Engineer: The binder covers a mostly helical patch, edged by loops and strands, on a phage major capsid protein from Bacillota.

The target sequence is: MAFDNLKLEKGIYQDAAKEKKSFTEKLEEMDPTEQYKGTEHEGLDAFQRQLKRFDIKTAGSHSDVVSKFYQTYESTLLFPEHIDRTVREGIEEGNLLNQIVGTSTKIDAMQYTAVYGDTIDQEDIELTDIAEAAEFPETEIKLRNQNTKFYKRGRALKISYEALKLMKIDMFALHLRKMGVGIGKQQLRDALYTLIYGDGNKNAADILTVGKGPIGGTSGKLTYNEIVKFYMDFKQGYDVNTVLAPKDILTTILLMEEFKDPQAGFNFQKTGKMVNPIGSNWLRADIIEEGTIIGLDKKFCLEEVTVVNTMIEYDKIINRQVERAVISEIKGFNKIYKDSAKILKLK

The starting minibinder, 93 residues long, is: SDEELERLMEENPELRELYDLIKRIYMRKGESKEEAEELAREMLRIMLELMKGKSPMESYRIMREMMDFLQRYGVDEAQFEADQAYDEFMDSR

Predicted structure:
């Protein structure tokens, strides 16, 4: 079979990083999935075909043990990508970023910034030169072309190869997904921080309070009237298509006469989403302080900038130095338009 | 064998602890109690076979390390070292 003839080598990870692609995406160029249409391998991607080639069962309760990845040099090269894919699944499960980001950009951060952001009176340090094996410091990384603040979210694996190799792959995957969920929650916090407080360009979101100003009403109480007034405070040109609220707010709303569509309550319990009479998607986000609502126009609110991974951490995994490996993702957020998001507080 | 494994767990509280931890993880994943028990026994048998020839002290160290890893991620969903670095950075602005 064609996928049996691939030569796997570390250079694939290096080429992927330079091209802002994953290891899987590079394998797709070498072994396109479309050629398997109508065969028994239809529905598998190039990485999954390599797992099959080396007889590595990763899914299900009867998965192989981790040592199966280390049977040959070529099979070992699959392990960092397996880890990355599994953590990614957890990240996507753990956050709502795709519901609040209007633009997503990938960059190649092959340069590093030494110590830069230990002082707030320093201008943003351009990311001009990073040695190939450079380590990111524990401090903030600032990229040359923007005042974007980047956050590295992740954890060291903190397990020796001798212990890890005995573990079932599906059990290891459970913990990788939990790690990913937590990374995703942190990335959502970073995004919401930028949305609320701005990105340093005097673009913090306006705060409106029930019982005051244009909202009116009674402090601590939310009725349909306050919701309508909140929506109407947005300037012409913004569509409040997305609203984030914690459980207490969403519970209050589900009890309102204007929102008593039996299907709305059922869909919220199944999906965490509710369509209101005004046409916005209401999303549950319990990370938000009780009594607080965030309304936004997704198209004009946030840009997400993702720094592609480098070979350094994958090399540690390949060389069985697993306990030294850090599984992480680096993202920054820019607020596109100040007036695209506003905050409503009950009191 | 299952009987030999049960005897080992009776004689070795740490092995019983690992068995129970693995069982709990599979049950939280959605396996029935009976299936989780079978999977925990399978994992222990594989672990014991692969540790043949290792000293009792080395085997204990590896088993402890595995238990610590499994417990770390099963309990603390919100703990990420980057959280602390992030908060300190934001306070230092």
């Amino acid at each position: 079979m064609a996928f049996d003839n691939l030569k796997l080598e570390k250079g694939i990870y290096q080429d992927a990083a330079k091209e802002k692609k994953s290891f899987t995406e590079k394998l797709e160029e070498m072994d396109p999935t479309e050629q398997y249409k109508g065969t028994e391998h239809e529905g598998l991607d190039a990485f999954q075909r390599q797992l099959k080639r080396f007889d590595i069962k990763t899914a299900g309760s009867h998965s192989d043990v981790v040592s199966k990845f280390y049977q040959t040099y070529e099979s070992t090269l699959l392990f960092p990508e397996h880890i990355d894919r599994t953590v990614r699944e957890g990240i996507e499960e753990g956050n709502l970023l795709n519901q609040i980001v209007g633009t997503s950009t990938k960059i190649d951060a092959m340069q590093y910034t030494a110590v830069y952001g230990d002082t707030i009176d320093q201008e943003d340090i351009e990311l001009t030169d990073i040695a190939e094996a450079a380590e990111f410091p524990e401090t903030e990384i600032k990229l040359r072309n923007q005042n974007t603040k980047f956050y590295k979210r992740g954890r060291a694996l903190k397990i020796s190869y001798e212990a890890l190799k005995l573990m079932k792959i599906d059990m290891f995957a459970l913990h990788l997904r939990k790690m990913g969920v937590g990374i995703g929650k942190q990335q959502l916090r970073d995004a919401l921080y930028t949305l609320i407080y701005g990105d340093g360009n005097k673009n913090a979101a306006d705060i409106l309070t029930v019982g005051k100003g244009p909202i009116g009403g009674t402090s601590g109480k939310l009725t349909y009237n306050e919701i309508v007034k909140f929506y109407m405070d947005f300037k012409q040109g913004y569509d409040v298509n997305t609203v984030l609220a914690p459980k207490d707010i969403l519970t209050t709303i589900l009890l309102m006469e204007e929102f008593k569509d039996p299907q709305a309550g059922f869909n919220f319990q199944k999906t965490g989403k509710m369509v209101n009479p005004i046409g916005s998607n209401w999303l549950r986000a319990d990370i938000i302080e009780e009594g607080t609502i965030i309304g936004l126009d997704k198209k004009f609110c946030l840009e997400e900038v993702t720094v592609v991974n480098t070979m350094i951490e994958y090399d540690k995994i390949i060389n069985r130095q697993v306990e030294r490996a850090v599984i992480s993702e680096i993202k920054g957020f820019n607020k596109i338009y100040k007036d695209s998001a506003k905050i409503l507080k009950l009191k | 064998s299952d009987e030999e494994l049960e005897r080992l767990m009776e004689e070795n509280p740490e092995l019983r602890e690992l068995y129970d931890l693995i069982k709990r993880i599979y049950m939280r994943k959605g396996e029935s109690k009976e299936e989780a028990e079978e999977l925990a026994r399978e994992m222990l048998r594989i672990m014991l076979e692969l540790m043949k020839g290792k000293s009792p002290m080395e085997s204990y160290r590896i088993m402890r390390e595995m238990m610590d890893f499994l417990q770390r991620y099963g309990v603390d969903e919100a703990q990420f070292e980057a959280d602390q670095a992030y908060d300190e950075f934001m306070d230092s602005r």

How do they meet?

Analyst: The binder's helices gather around a hydrophobic stretch of the target that includes Leu166, Met167 and Met171, with charged residues along its rim. All structures and changes in binding here come from computation, with no measurement behind them. Each step is compared with the parent sequence, meaning the best design so far.

Engineer: What does the binder mutation Leu70Phe do?

Analyst: Leu70, in helix 4, rests against target Met167, Met171 and His175. Predicted affinity falls with phenylalanine. The variant has no reliable placement on the target, perhaps because the ring is too bulky for the space leucine fills.

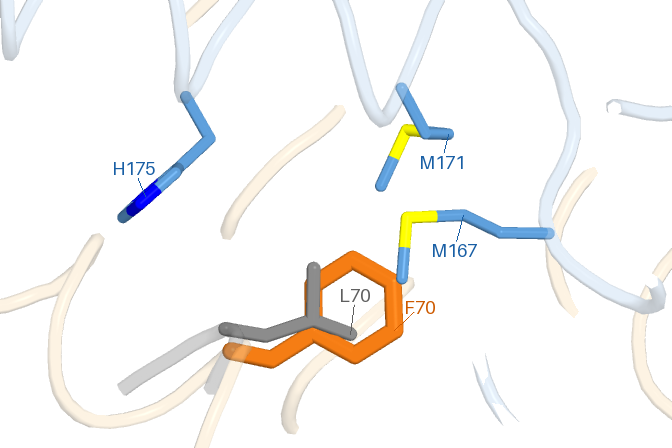
Leu70Phe is shown with the old side chain gray, the new one orange, and target Met167, Met171 and His175 blue. Each close-up shows one of several predicted models, with close polar atoms joined by dashes; the text follows the consensus of the predictions, so the two can differ.

Engineer: What about Lys29Asp, in helix 2?

Analyst: Lys29 forms a salt bridge with target Asp170 and touches target Leu174. Predicted affinity rises sharply, and this becomes the parent sequence. Aspartate keeps the Leu174 contact but loses the bridge. The binder shifts, bringing its Tyr26 and Tyr73 onto Leu174 and its Leu50 onto target Val65, while giving up contacts with target Glu162. The new seating may be worth more than the lost interactions.

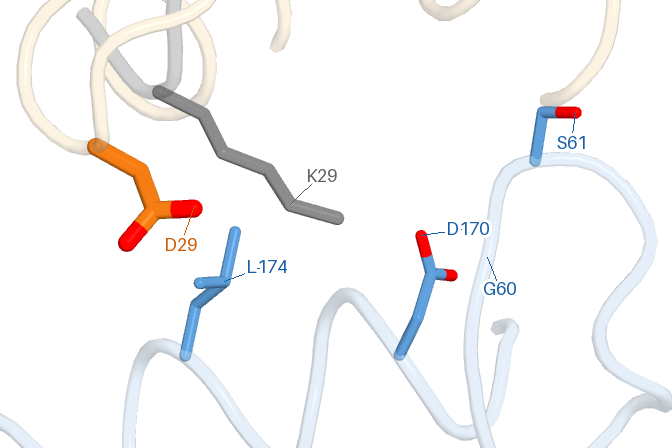
Lys29Asp is shown with target Ser61, Asp170 and Leu174.

Engineer: With Asp29 in place, how does Met43Ile fare?

Analyst: Met43, in helix 3, lies against target Met167, Lys168 and Met171. Isoleucine ranks far worse, and no dependable binding arrangement emerges. Both residues are hydrophobic, so shape is the likely problem: isoleucine branches near the backbone, whereas methionine is slender and flexible.

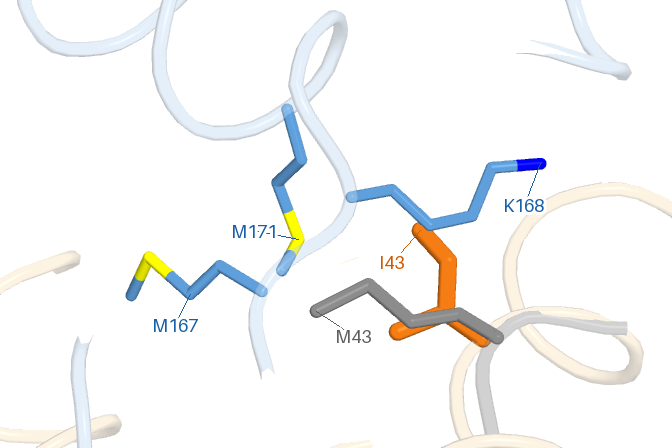
Met43Ile appears beside target Met167, Lys168 and Met171.

Engineer: And Met66Phe + Val75Leu + Gln79Glu?

Analyst: Met66, in helix 4, touches target Leu166 and Met167, while Val75 in a loop and Gln79 in helix 5 have no lasting contacts. The combination is predicted to destabilize the complex. Phe66 keeps only Met167, Leu75 stays unengaged, and Glu79 grazes target Arg155. The binder shifts and its Met51 also leaves Leu166. Reduced packing there may matter, but no mutation is isolated.

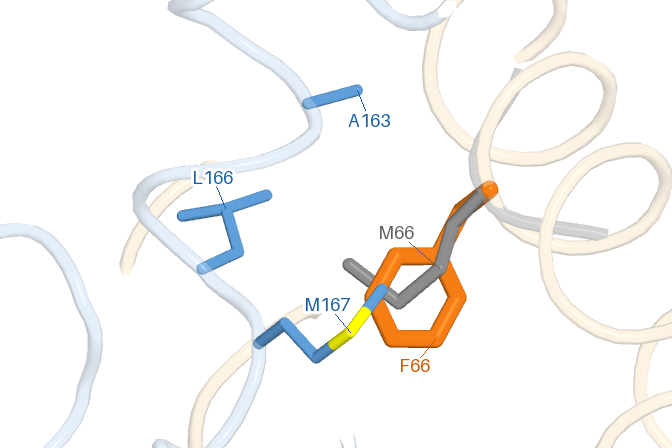
Met66Phe is drawn with target Ala163, Leu166 and Met167.

Engineer: What happens with Phe69Asp?

Analyst: Phe69, in helix 4, sits among target Ile159, Met167, Phe172 and His175. This step is predicted to be harmful. The binder adopts a different pose, with Asp69 paired to target Arg155. That salt bridge probably cannot repay the loss of a ring buried among largely hydrophobic neighbors.

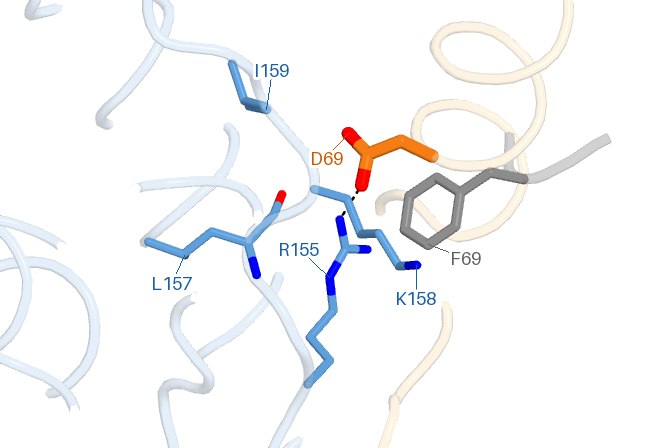
Phe69Asp is shown with the binders superimposed, near target Arg155, Leu157, Lys158 and Ile159.

Engineer: How about Asp83Ala, in helix 5?

Analyst: Asp83 has no persistent target contact in this parent sequence. The variant ranks worse. The binder moves and alanine just brushes target Arg189, but the contacts do not explain the result.

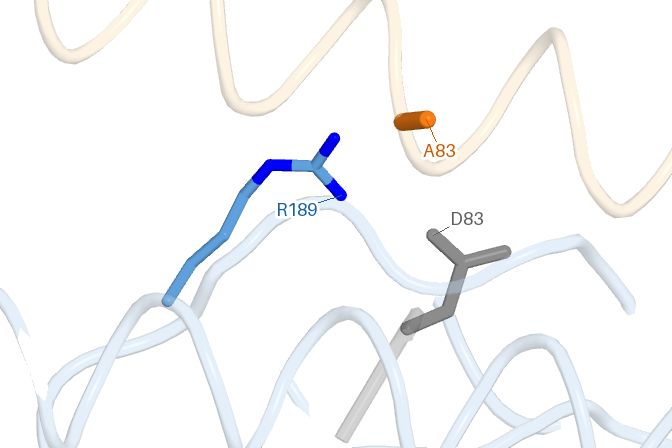
Asp83Ala is shown with the binders superimposed, near target Arg189.

Engineer: What comes of Asp20Glu + Glu65Leu + Phe89Leu?

Analyst: Glu65, in helix 4, hydrogen-bonds to the backbone and side chain of target Ser160 and touches target Ile159 and Ala163. Binder Asp20 and Phe89 make no steady contact. Predicted affinity falls steeply, and the binder cannot be placed with confidence. Leucine's side chain cannot form those hydrogen bonds, a plausible cause, though the other mutations may contribute.

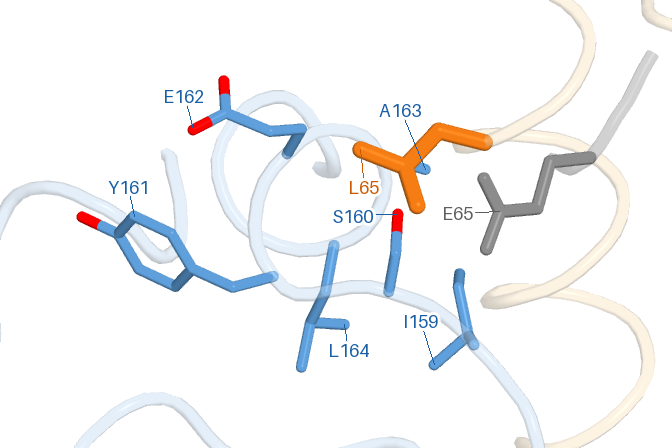
Glu65Leu is overlaid on the parent pose beside target Ile159, Ser160 and Ala163.

Engineer: And Ile25Val + Glu65Val + Arg93Asn?

Analyst: Ile25, in helix 2, touches target Met171, Glu65 holds target Ser160, and the binder's terminal Arg93 has no regular partner. This set is predicted to be very harmful, leaving the pose uncertain. Losing the Ser160 bonds is again a suspect, as is shortening the side chain next to Met171.

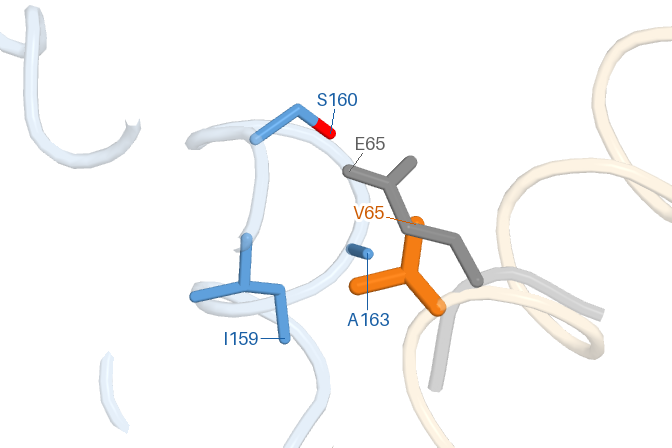
Glu65Val is overlaid on the parent pose beside target Ile159, Ser160 and Ala163.

Engineer: What does Met43Gln + Leu50Tyr + Met66Phe do?

Analyst: Met43 contacts target Met167, Lys168 and Met171; Leu50, also in helix 3, contacts target Val65 and Leu166; and Met66 contacts target Leu166 and Met167. The trio is predicted to stabilize the complex and is carried into the parent sequence.

Gln43 still lies against Met167 and Met171, and adds hydrogen bonds to the target backbone at Leu166 and Lys168. Tyr50 keeps Leu166 and hydrogen-bonds to target Glu162 and Lys165, while Phe66 covers Met167 and Met171. As the pose shifts, binder Asp87 gains a salt bridge to target Lys158. Adding polar bonds while retaining packing probably helps, but the credit belongs to the set, especially as Met66Phe also appears in a combination that ranks worse.

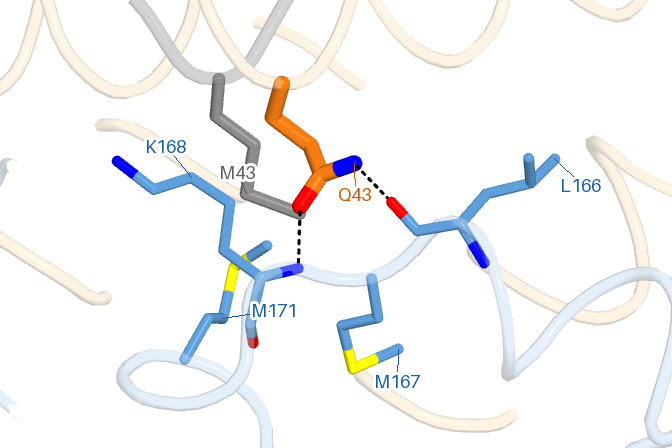
Met43Gln appears with target Leu166, Met167, Lys168 and Met171.

Engineer: From there, what about Tyr26Phe + Phe66Ala + Phe80Glu?

Analyst: Tyr26, in helix 2, hydrogen-bonds to target Asp170 and touches Met171 and Leu174 beside it. Phe66 covers the target methionines, and Phe80, in helix 5, lies on target Arg155, Met179, Gly182 and Gln186. The result ranks far worse. Phe26 loses Asp170, Ala66 only skims the surface, Glu80 disengages, and the binder's Asp87 bridge goes. Any of these losses could contribute.

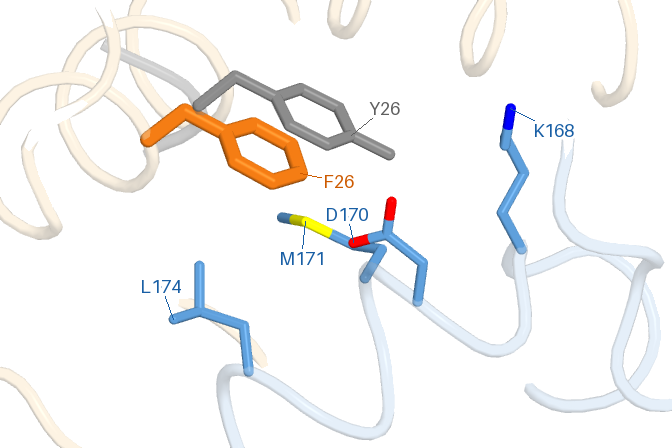
Tyr26Phe is drawn with target Asp170, Met171 and Leu174.

Engineer: How does Gln43Arg + Glu65Tyr + Glu77Asp fare?

Analyst: Gln43 bonds to the target backbone, Glu65 to target Ser160, and Glu77, in helix 5, pairs with target Arg189. Predicted affinity falls a long way, with no trustworthy pose. Arginine near target Lys168, a ring beside Ser160 and a shorter acid reaching for Arg189 are all possible liabilities that this step cannot separate.

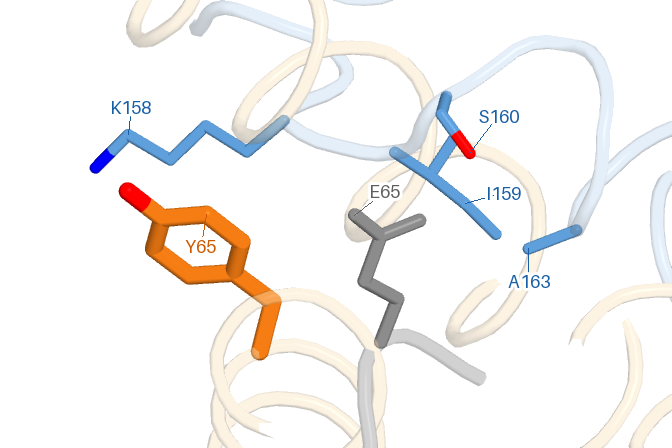
Glu65Tyr is overlaid on the parent pose near target Lys158, Ile159, Ser160 and Ala163.

Engineer: And Glu42Asp + Phe66Tyr + Phe80Leu?

Analyst: Glu42, in helix 3, packs and forms a salt bridge with target Lys168. Phe66 meets target Met167 and Met171, and Phe80 the patch around target Met179. Together the mutations are predicted to be harmful. Asp42 keeps only the bridge, Tyr66 keeps only Met167, and Leu80 has no stable contact. Although the substitutions are conservative, their combined loss of packing may explain the decline.

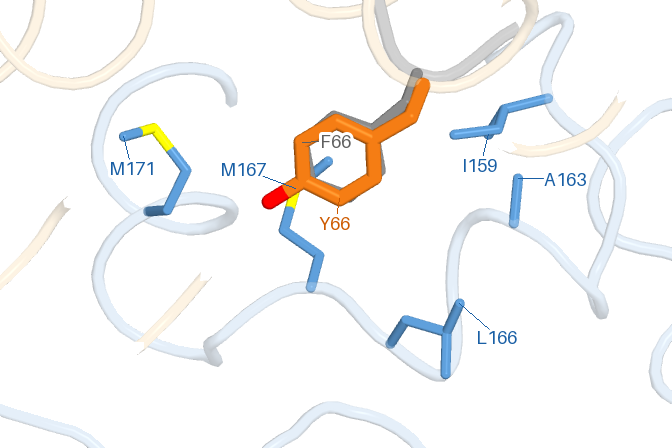
Phe66Tyr is shown among target Ile159, Ala163, Leu166, Met167 and Met171.

Engineer: What does Gln43Tyr do alone?

Analyst: Gln43 bonds to the backbone of target Leu166 and Lys168. Tyrosine is predicted to destabilize the complex greatly. It keeps the Lys168 bond and local packing but loses the Leu166 bond, and binder Ile22, Tyr26 and Phe80 each shed contact. The ring seems to push the binder out of position.

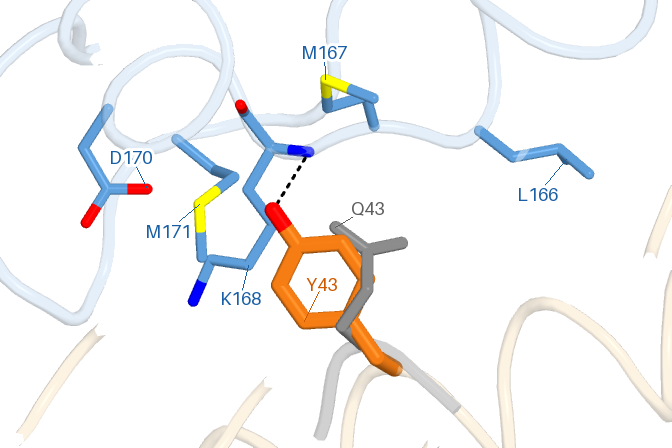
Gln43Tyr appears beside target Leu166, Met167, Lys168 and Met171.

Engineer: What about Arg72Ser, in helix 4?

Analyst: Arg72 hydrogen-bonds to the backbone of target Leu157 and Lys158, but sits near the like charge of target Arg155. The mutation is predicted to be harmless, ranking about the same, and the parent sequence stays. Ser72 makes no lasting contact, and in the shifted pose binder Arg61 pairs with target Glu162 while binder Asp87 loses its bridge. New contacts and relief from repulsion may offset the lost bonds.

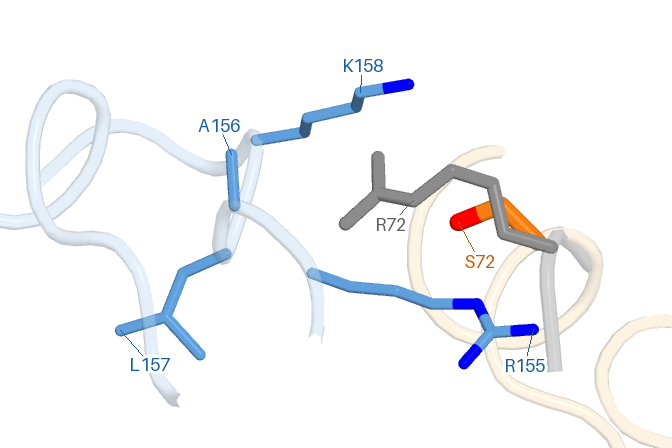
Arg72Ser is drawn with target Arg155, Ala156, Leu157 and Lys158.

Engineer: And Gln43Tyr + Leu70Val + Gln84Glu?

Analyst: Gln43 makes its backbone bonds, and Leu70 touches target Met167, Met171 and His175. Gln84, in helix 5, bonds to the backbone of target Lys152 and leans on neighboring Arg153. This variant ranks far worse. Tyr43 again loses the bond to target Leu166, Val70 scarcely reaches its partners, and Glu84 lets go. Gln43Tyr is already predicted to be very harmful alone, so the cost of the others is unclear.

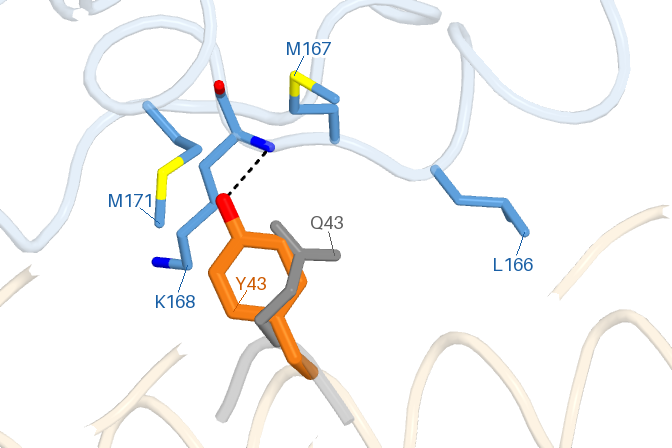
Gln43Tyr is shown with target Leu166, Met167, Lys168 and Met171.

Engineer: What happens with Gln43Phe?

Analyst: Gln43 combines backbone hydrogen bonds with packing against target Met167 and Met171. With phenylalanine, predicted affinity falls sharply. Only the Met167 contact survives, and the shift costs binder Ile22, Tyr26 and Glu42 some packing. As with tyrosine, a rigid ring probably fits poorly here.

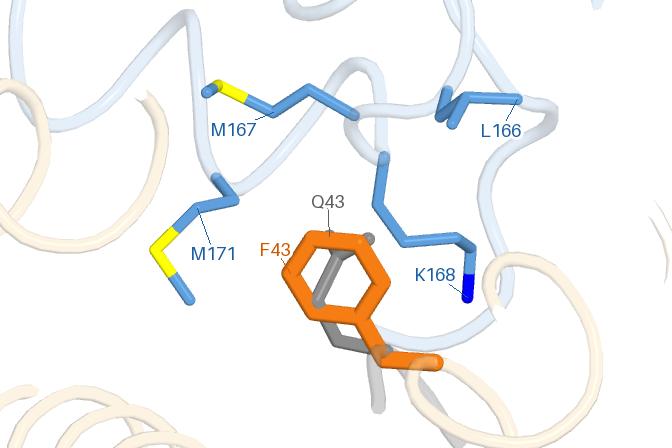
Gln43Phe is drawn beside target Leu166, Met167, Lys168 and Met171.

Engineer: Which design ranks best overall?

Analyst: The one carrying Lys29Asp + Met43Gln + Leu50Tyr + Met66Phe. It ranks far better than the start, and its interface is predicted with confidence.

Its sequence is: SDEELERLMEENPELRELYDLIKRIYMRDGESKEEAEELAREQLRIMLEYMKGKSPMESYRIMREFMDFLQRYGVDEAQFEADQAYDEFMDSR

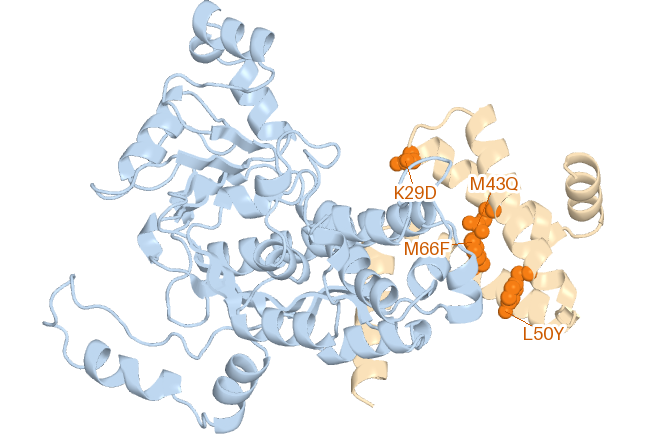
The whole final complex shows the target in pale blue and the binder in pale orange, with side chains that differ from the start as orange spheres.

Engineer: So what does this target want from a binder?

Analyst: The predictions favor hydrophobic cover over target Met167 and Met171, supplied by binder Phe66, Phe69 and Leu70. They favor a slender, unbranched, uncharged side chain at binder position 43, where glutamine also reaches the target backbone, and aspartate over lysine at position 29.

Around that core, the best model uses polar anchors: Tyr26 to target Asp170, Glu42 to target Lys168, Tyr50 to target Glu162 and Lys165, and Glu65 to target Ser160. Binder Phe80 adds aromatic packing near target Met179. Support for these residues, and for Phe66, comes from combined mutations, so it is less certain.

On the binder, Arg72 appears replaceable. The predictions argue against isoleucine or aromatic rings at 43, aspartate at 69, phenylalanine at 70 and alanine at 83, and more tentatively against hydrophobic replacements at 65 or removing the rings at 66 and 80.